Q: How does an antibody hold a small, partly helical surface where acidic side chains sit among nonpolar ones and exposed backbone? The target is a Halobacterial output domain-containing protein from Halobacteriales, and the binder is an Fv, numbered sequentially along each chain.

Target: MSISTDLIYRLAEKTSKDPSDLPPLADVVDPTVLERVVESADDSVDLDFRYLDHEVTVSGDGTVRVNERHE

Starting design: VH: QVQLKQSGAELVRPGASVKLSCKASGYNFTDSDMNWLKKRPGQGLEWIARIILKYGSTYYNENFKDKATLTAEKSSSNVYMQLSSLTSEDSAVYFCARNGFDPGLYQFIDMDVWGTGTTVTVSS VL: DIVMTQSQKFMSTSGGDRVSITCKTSQNIGSSVAWFQQKPGQSPKLLIYSASTRYTGVSDRFTGSGSGTEFIFTISYAQSEDLADYFCHQYYITPKTFGAGTKLELK

Structure prediction before any mutation:
Amino acid sequence: MSISTDLIYRLAEKTSKDPSDLPPLADVVDPTVLERVVESADDSVDLDFRYLDHEVTVSGDGTVRVNERHE
Amino acid sequence: QVQLKQSGAELVRPGASVKLSCKASGYNFTDSDMNWLKKRPGQGLEWIARIILKYGSTYYNENFKDKATLTAEKSSSNVYMQLSSLTSEDSAVYFCARNGFDPGLYQFIDMDVWGTGTTVTVSS
Amino acid sequence: DIVMTQSQKFMSTSGGDRVSITCKTSQNIGSSVAWFQQKPGQSPKLLIYSASTRYTGVSDRFTGSGSGTEFIFTISYAQSEDLADYFCHQYYITPKTFGAGTKLELK
């Protein structure tokens, strides 16, 4: 599950947190759905979810975007 | 069975260096961070450093940045800590402890499994 | 550095009683606290993380509570196998720090 640990490390960096201080990602996204999106290799397929005070987008090409929320 | 096996006791002279090892088994090695800790009698645990095994990135306690160096060998699932310029203050038990990844929660858990400890004795 | 203070250095039990150990922190650390058990000659074992979450396989006799600057570890029904050193740990900010420990002893 290499994409899932990469995502957690990116989230830790973006939120300025230790990776072990991040709440379970499984509380906000089904890990199997995330894996299937990445396996599709289709950059027109996106998975969006909220995590802490950030909006996260994972594209089928494996691209991860993390955007700070202002509301 | 998740295990961290540490190298055996070391008796070393002041001014020398020693390289301690921590071998991981029972889990995906690169899905973890490894911490090193120092325990002296009558004192609490001190965090020395950690290495993110996926990237090799290291983070050191300021008090140990000139004392300890972490490296890893992914092919053997080993993490190493070299201690340099040893003094009697470095005599302690040293532990490795992983930040394990729980794939069911998609979460890292801090220091969830500890090694067996390595005693280092610095004597003249 | 965040100072983790366990004011109780020793606690006594006759067995079957409830034991509570307090850990105070020098600043607000949210819930980024863990509790460890260590017996002589053994490695520490993780019991509680995130202030109140039990690690897998840990007896429900062990509970944790608190947030911010004060955290409490409780053994609801102390047994002889619970005689050990217990210490708190923060992973909120580098360097990670530990309490000095509380030794649970038989009366």

A: It has to cover nonpolar surface without stranding charges or hydrogen-bonding groups away from water. All structures and outcomes here are computed rather than measured.

Q: In CDR-H3, VH Y106 lies against target M1, S4, L25 and P31, hydrogen-bonding to S4 and the L25 backbone. Which way does binding move with VH Y106->H?

A: Upward, in the prediction, making this the best design so far. Histidine keeps those contacts except M1, while VH D31 stops resting on target T5. The smaller ring may fit more easily, but the contacts do not explain the gain.

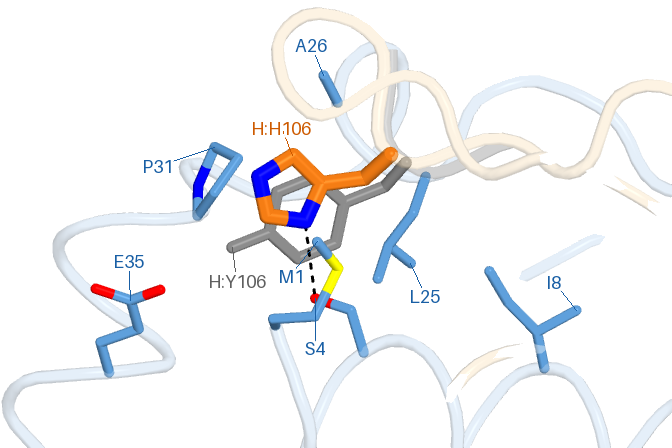
VH Y106->H, with the old side chain gray, the new one orange, and target residues including S4, L25 and P31 blue. These views use one predicted model apiece and draw its polar contacts as dashes; the discussion ignores those that don't recur across predictions.

Q: VH K54 in CDR-H2 forms a salt bridge with target D6, while VL I93 in CDR-L3 has no steady contact. How would a mutant with VH K54->Y and VL I93->S compare?

A: Its predicted affinity is lower. Tyrosine trades the bridge for contact with target M1, and serine finds no partner. The VH Y55 contact with target Y9 and the VH N99 hydrogen bond to target S20 also go. The lost charge pair is a plausible cause, though this mutant cannot separate the replacements.

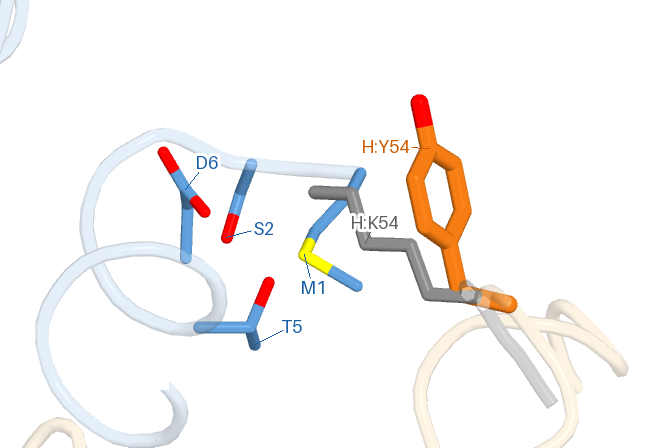
VH K54->Y with target M1, S2, T5 and D6.

Q: VH D33 in CDR-H1 only grazes target Y9 and P19. How does VH D33->L alter the interaction?

A: The modelled interaction is greatly diminished. Leucine brushes target Y9, D18, P19 and S20. Some contacts appear elsewhere, but VH L105 and H106 lose their backbone hydrogen bonds to the target's L25–A26 stretch. Accommodating leucine here may pull CDR-H3 out of register.

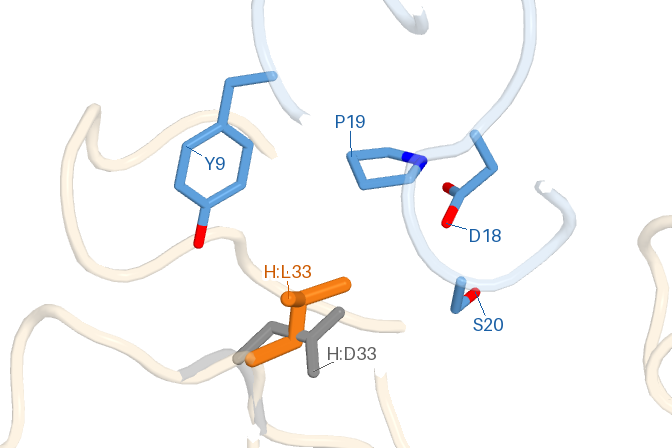
VH D33->L with target Y9, D18, P19 and S20, the old binder laid onto the new pose.

Q: VH F108 in CDR-H3 covers target T5, I8, Y9, P19 and S20. Is VH F108->I likely to hurt?

A: No, predicted binding stays about the same, and the replacement is not kept. Isoleucine reaches all of those except T5, while neighbouring contacts come and go. An aromatic ring seems unnecessary here.

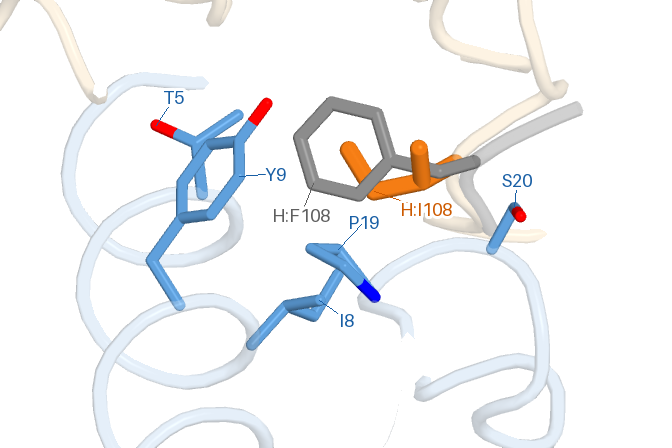
VH F108->I with target T5, I8, Y9, P19 and S20.

Q: With VH D33 grazing target Y9 and P19, and VL I93 unengaged, how does VH D33->L plus VL I93->S compare with the best design so far?

A: It falls short in predicted affinity. Leucine makes the same light contacts as before, and serine brushes target D21. VH L105 again loses its backbone bonds to target L25 and A26, which probably contributes.

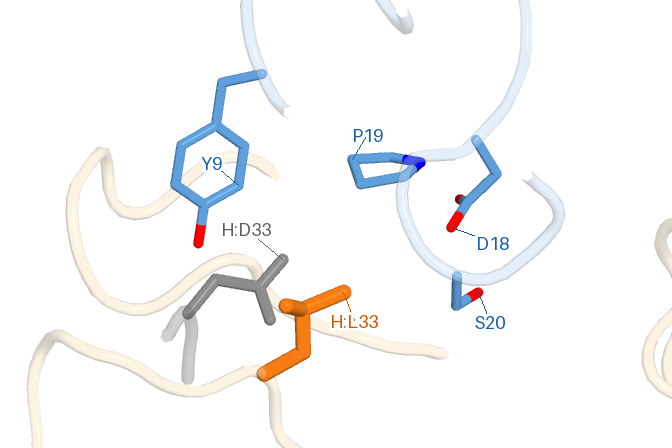
VH D33->L with target Y9, D18, P19 and S20.

Q: Does VH K54->Y alone, replacing the lysine paired with target D6, strengthen or weaken the complex?

A: It weakens the modelled complex greatly. Tyrosine rests on target M1 and nothing else changes, suggesting that this packing is a poor exchange for the salt bridge.

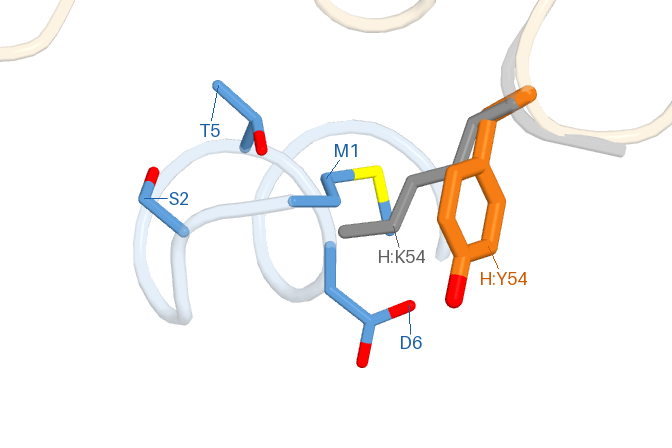
VH K54->Y beside target M1, S2, T5 and D6.

Q: VH H106 hydrogen-bonds to target S4 and contacts L25 and P31, while VH F108 spans target T5, I8, Y9, P19 and S20. Where does binding move with VH H106->I and VH F108->L?

A: Upward, as computed, and both are carried forward. Isoleucine gives up target S4 and sits against I3, L25 and P31, keeping the L25 backbone bond. Leucine covers target I8, P19 and S20.

The pose also shifts. VH R50 takes over contact with target S20 from VH D110, which no longer sits near the like charge of target D18, and the VH D31 backbone bonds to target Y9. Better nonpolar fit and less repulsion could both help, but neither replacement can be credited alone.

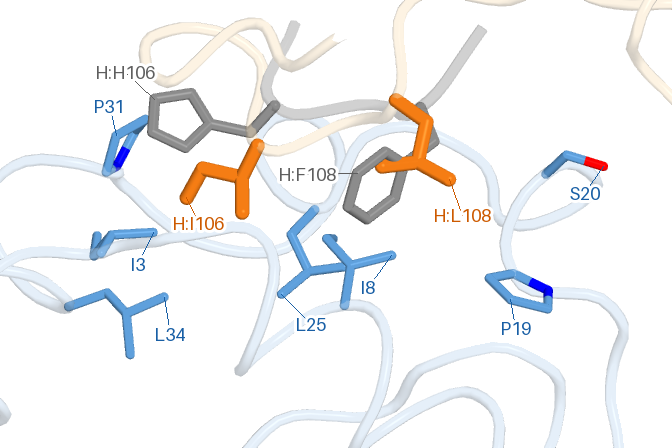
VH H106->I and VH F108->L with target I3, I8, P19, S20, L25 and P31.

Q: VH R50 in CDR-H2 now bridges to target D18 and hydrogen-bonds to S20. Imagine a mutant differing only by VH R50->V. How would its affinity compare?

A: Far lower affinity is predicted. Valine hardly reaches target D18 and loses S20. Short and uncharged, it probably leaves the carboxylate poorly compensated.

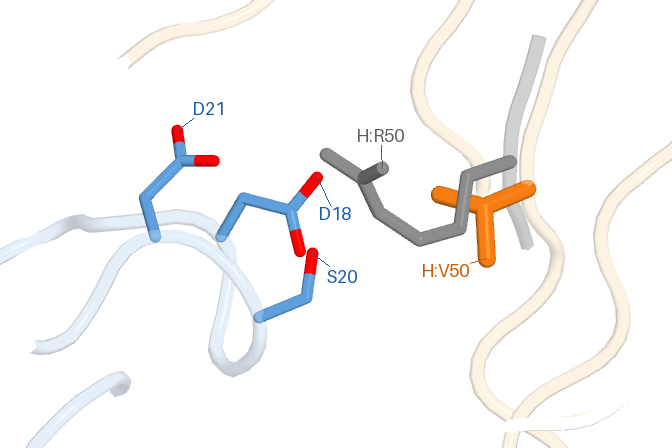
VH R50->V with target D18, S20 and D21.

Q: In this pose, VH D33 hydrogen-bonds to target Y9 through backbone and side chain, and lies near target D18. What does VH D33->L do to the interaction?

A: The predicted interaction is enhanced, giving a new best design so far. Leucine keeps the backbone bond and settles against target P19. VH L105 gains contact with target P24, although VH R50 lets go of target S20 and VH Y59 of target D18.

Removing an acid beside another acid, while covering a proline, probably helps. This replacement hurt earlier, when it cost CDR-H3 backbone bonds. Those now survive, so the shifted pose may leave room for it.

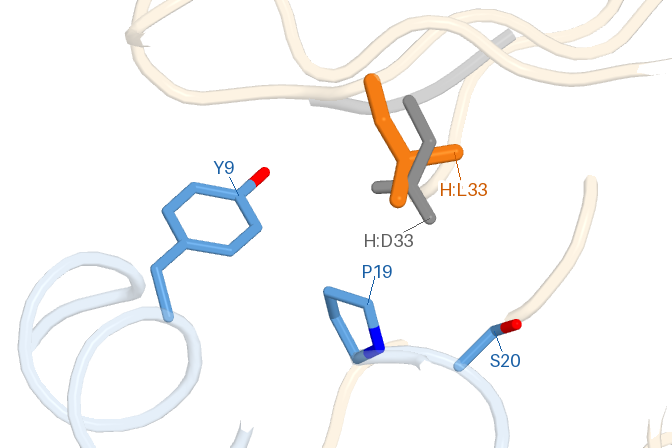
VH D33->L with target Y9, P19 and S20.

Q: VL T94 in CDR-L3 hydrogen-bonds to target D21 through both backbone and hydroxyl. Is VL T94->A likely to hurt?

A: Yes, it is predicted to hurt. Alanine only skims target D21, and both bonds disappear. The hydroxyl may also hold the backbone in position to bond.

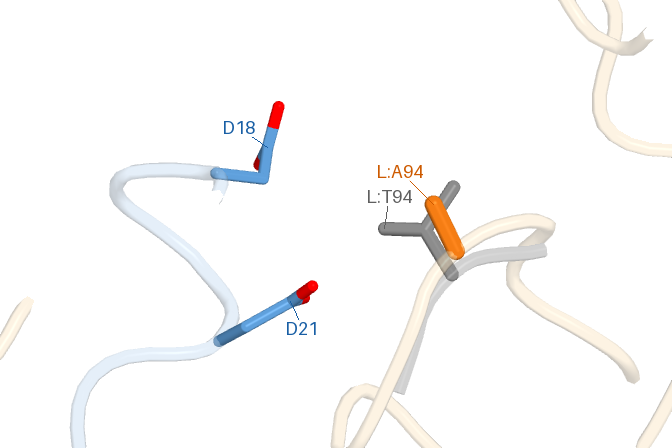
VL T94->A with target D18 and D21.

Q: Its neighbour VL I93 makes only glancing contact with target D21. How does VL I93->S alone compare with the best design so far?

A: It matches closely in predicted affinity and is not kept. Serine is equally peripheral, while VL T94 loses its side-chain bond to target D21 and gains contact with D18. Both earlier pairs containing this serine suffered less than their other replacement did alone, but it shows no benefit here.

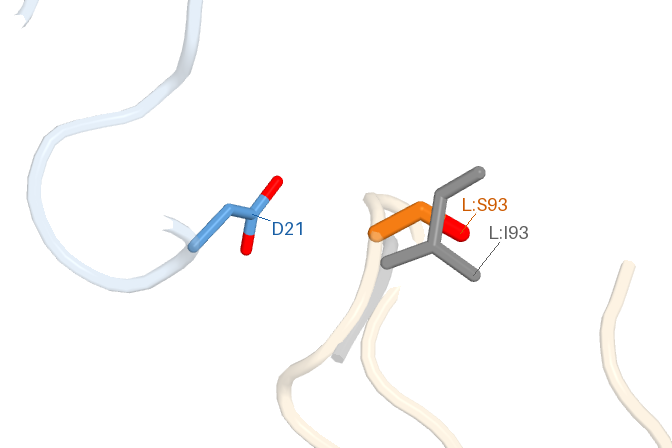
VL I93->S with target D21.

Q: VH D31 in CDR-H1 bonds to target T5 and Y9 through its backbone. Does VH D31->G strengthen or weaken the complex?

A: Neither, in the prediction, so aspartate stays. Glycine makes the same backbone bonds, suggesting that the side chain contributes little.

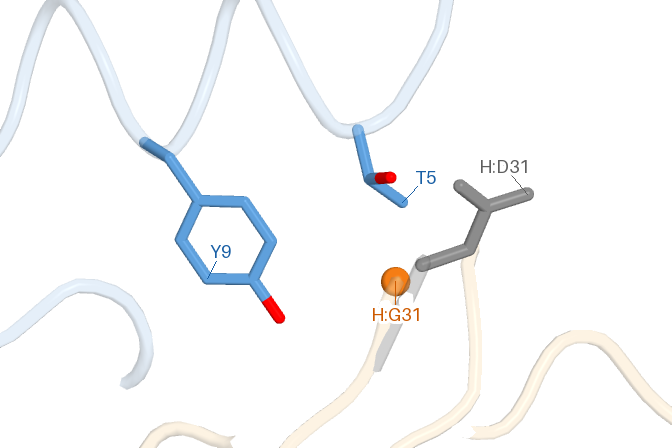
VH D31->G with target T5 and Y9.

Q: VH F101 in CDR-H3 lies across target I3, S4, T5 and I8. Which direction does binding take with VH F101->H?

A: Downward, as modelled. Histidine hydrogen-bonds to target S4 but loses the broad packing. VH I106 swaps target I3 for I8, and VH D31 loses its bond to target Y9. A polar contact apparently cannot repay the loss of nonpolar cover.

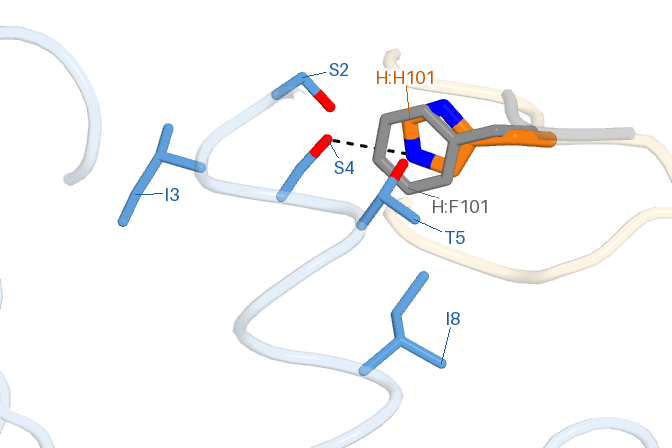
VH F101->H with target I3, S4, T5 and I8.

Q: VH Y55 in CDR-H2 leans on target Y9, and the VH D31 backbone bonds to target T5 and Y9. How would a mutant with VH D31->T and VH Y55->F compare?

A: Its expected affinity is roughly unchanged, and neither replacement is adopted. Threonine preserves the backbone bonds and phenylalanine the ring contact, so the altered atoms seem to matter little.

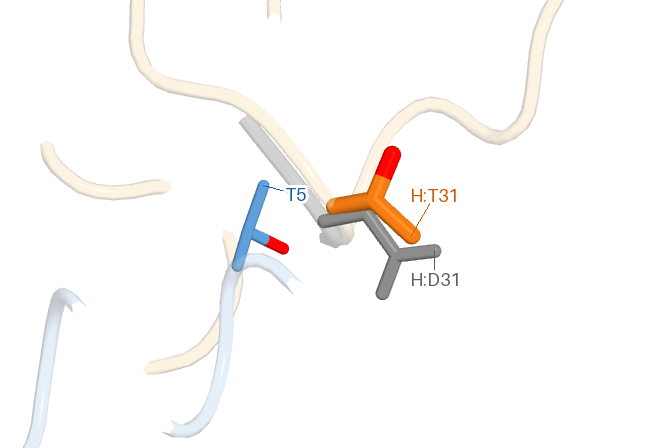
VH D31->T with target T5.

Q: VH R50 pairs with target D18, and VL I93 grazes target D21. How do VH R50->L and VL I93->F together alter the interaction?

A: The computed interaction is sharply diminished. Leucine merely brushes target D18 and S20, and phenylalanine stays marginal at D21. New hydrogen bonds from VH Y55 to target D6 and VH D110 to target S20 do not compensate. Given the valine mutant, the missing salt bridge is the likeliest cause.

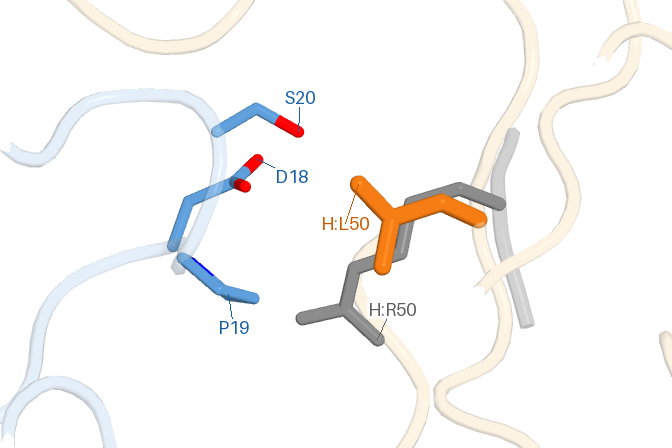
VH R50->L with target D18, P19 and S20.

Q: In CDR-H3, VH N99 just reaches target S20, and VH L108 rests on target I8 and P19. Are VH N99->R and VH L108->F together likely to hurt?

A: Yes, a large loss is predicted. The complex cannot be placed reliably, so no contacts explain it. Phenylalanine was tolerated in earlier designs, which casts suspicion on the bulky arginine, but the surroundings have since changed.

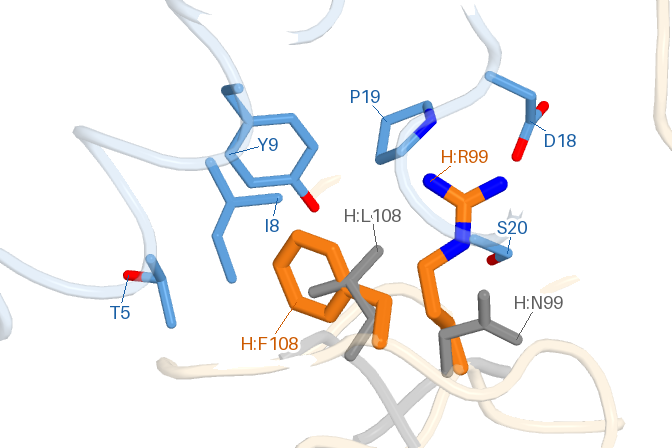
VH L108->F and VH N99->R with target I8, Y9, D18, P19 and S20.

Q: VH R50 bridges to target D18, and VL T94 bonds to target D21. How does VH R50->H with VL T94->A compare with the best design so far?

A: It falls far short in predicted affinity. Histidine offers target D18 a hydrogen bond, but being shorter and mostly neutral, it probably cannot stand in for arginine. Alanine again loses the bonds to target D21, so both replacements may contribute.

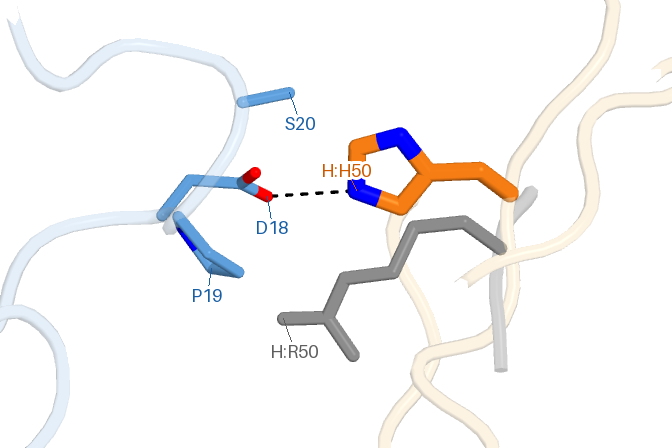
VH R50->H with target D18, P19 and S20.

Q: Does VH Y55->F alone, at the ring resting on target Y9, strengthen or weaken the complex?

A: It is predicted to do neither, and tyrosine stays. Phenylalanine makes the same contact, so the hydroxyl appears dispensable.

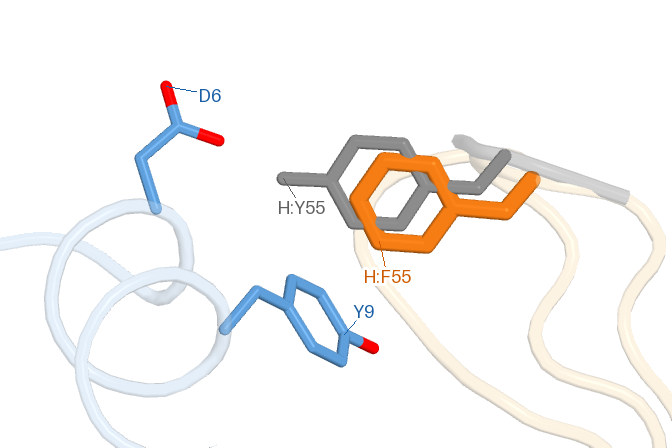
VH Y55->F with target D6 and Y9.

Q: Which design comes out best overall?

A: The one carrying VH D33->L, VH Y106->I and VH F108->L. Its predicted binding is far better than the starting design's, and its interface is modelled with confidence.

Final design: VH: QVQLKQSGAELVRPGASVKLSCKASGYNFTDSLMNWLKKRPGQGLEWIARIILKYGSTYYNENFKDKATLTAEKSSSNVYMQLSSLTSEDSAVYFCARNGFDPGLIQLIDMDVWGTGTTVTVSS VL: DIVMTQSQKFMSTSGGDRVSITCKTSQNIGSSVAWFQQKPGQSPKLLIYSASTRYTGVSDRFTGSGSGTEFIFTISYAQSEDLADYFCHQYYITPKTFGAGTKLELK

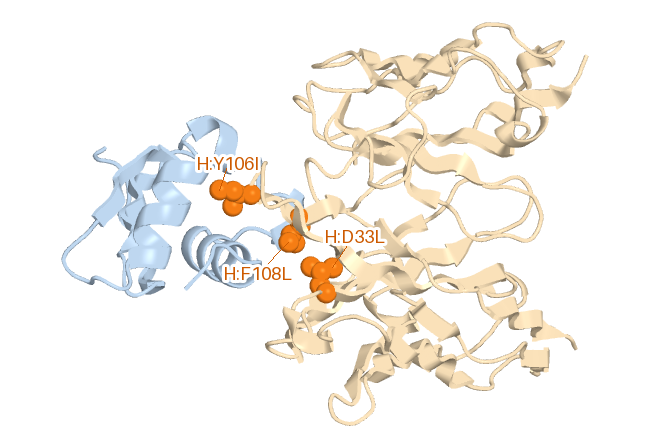
The whole final complex, with the target pale blue, the binder pale orange, and side chains that differ from the start as orange spheres.

Q: What does this target want from a binder?

A: The predictions favor a partner for each of the site's acids: VH R50 for target D18, VH K54 for target D6, and the VL T94 hydroxyl for target D21. Alongside these they favor nonpolar cover, with VH F101 over target I3 and I8, VH I106 against target I3, L25 and P31, and VH L108 on target I8 and P19. Leucine at VH 33 suits target P19, but helps only once VH I106 and L108 are present. VH 31 and VL 93 appear permissive, and either tyrosine or phenylalanine serves at VH 55.

They disfavor removing either positive charge or that threonine hydroxyl, putting histidine at VH 101, and combining arginine at VH 99 with phenylalanine at VH 108. They also suggest keeping binder acids away from target D18 and preserving the backbone pairing of CDR-H3 with target L25 and A26.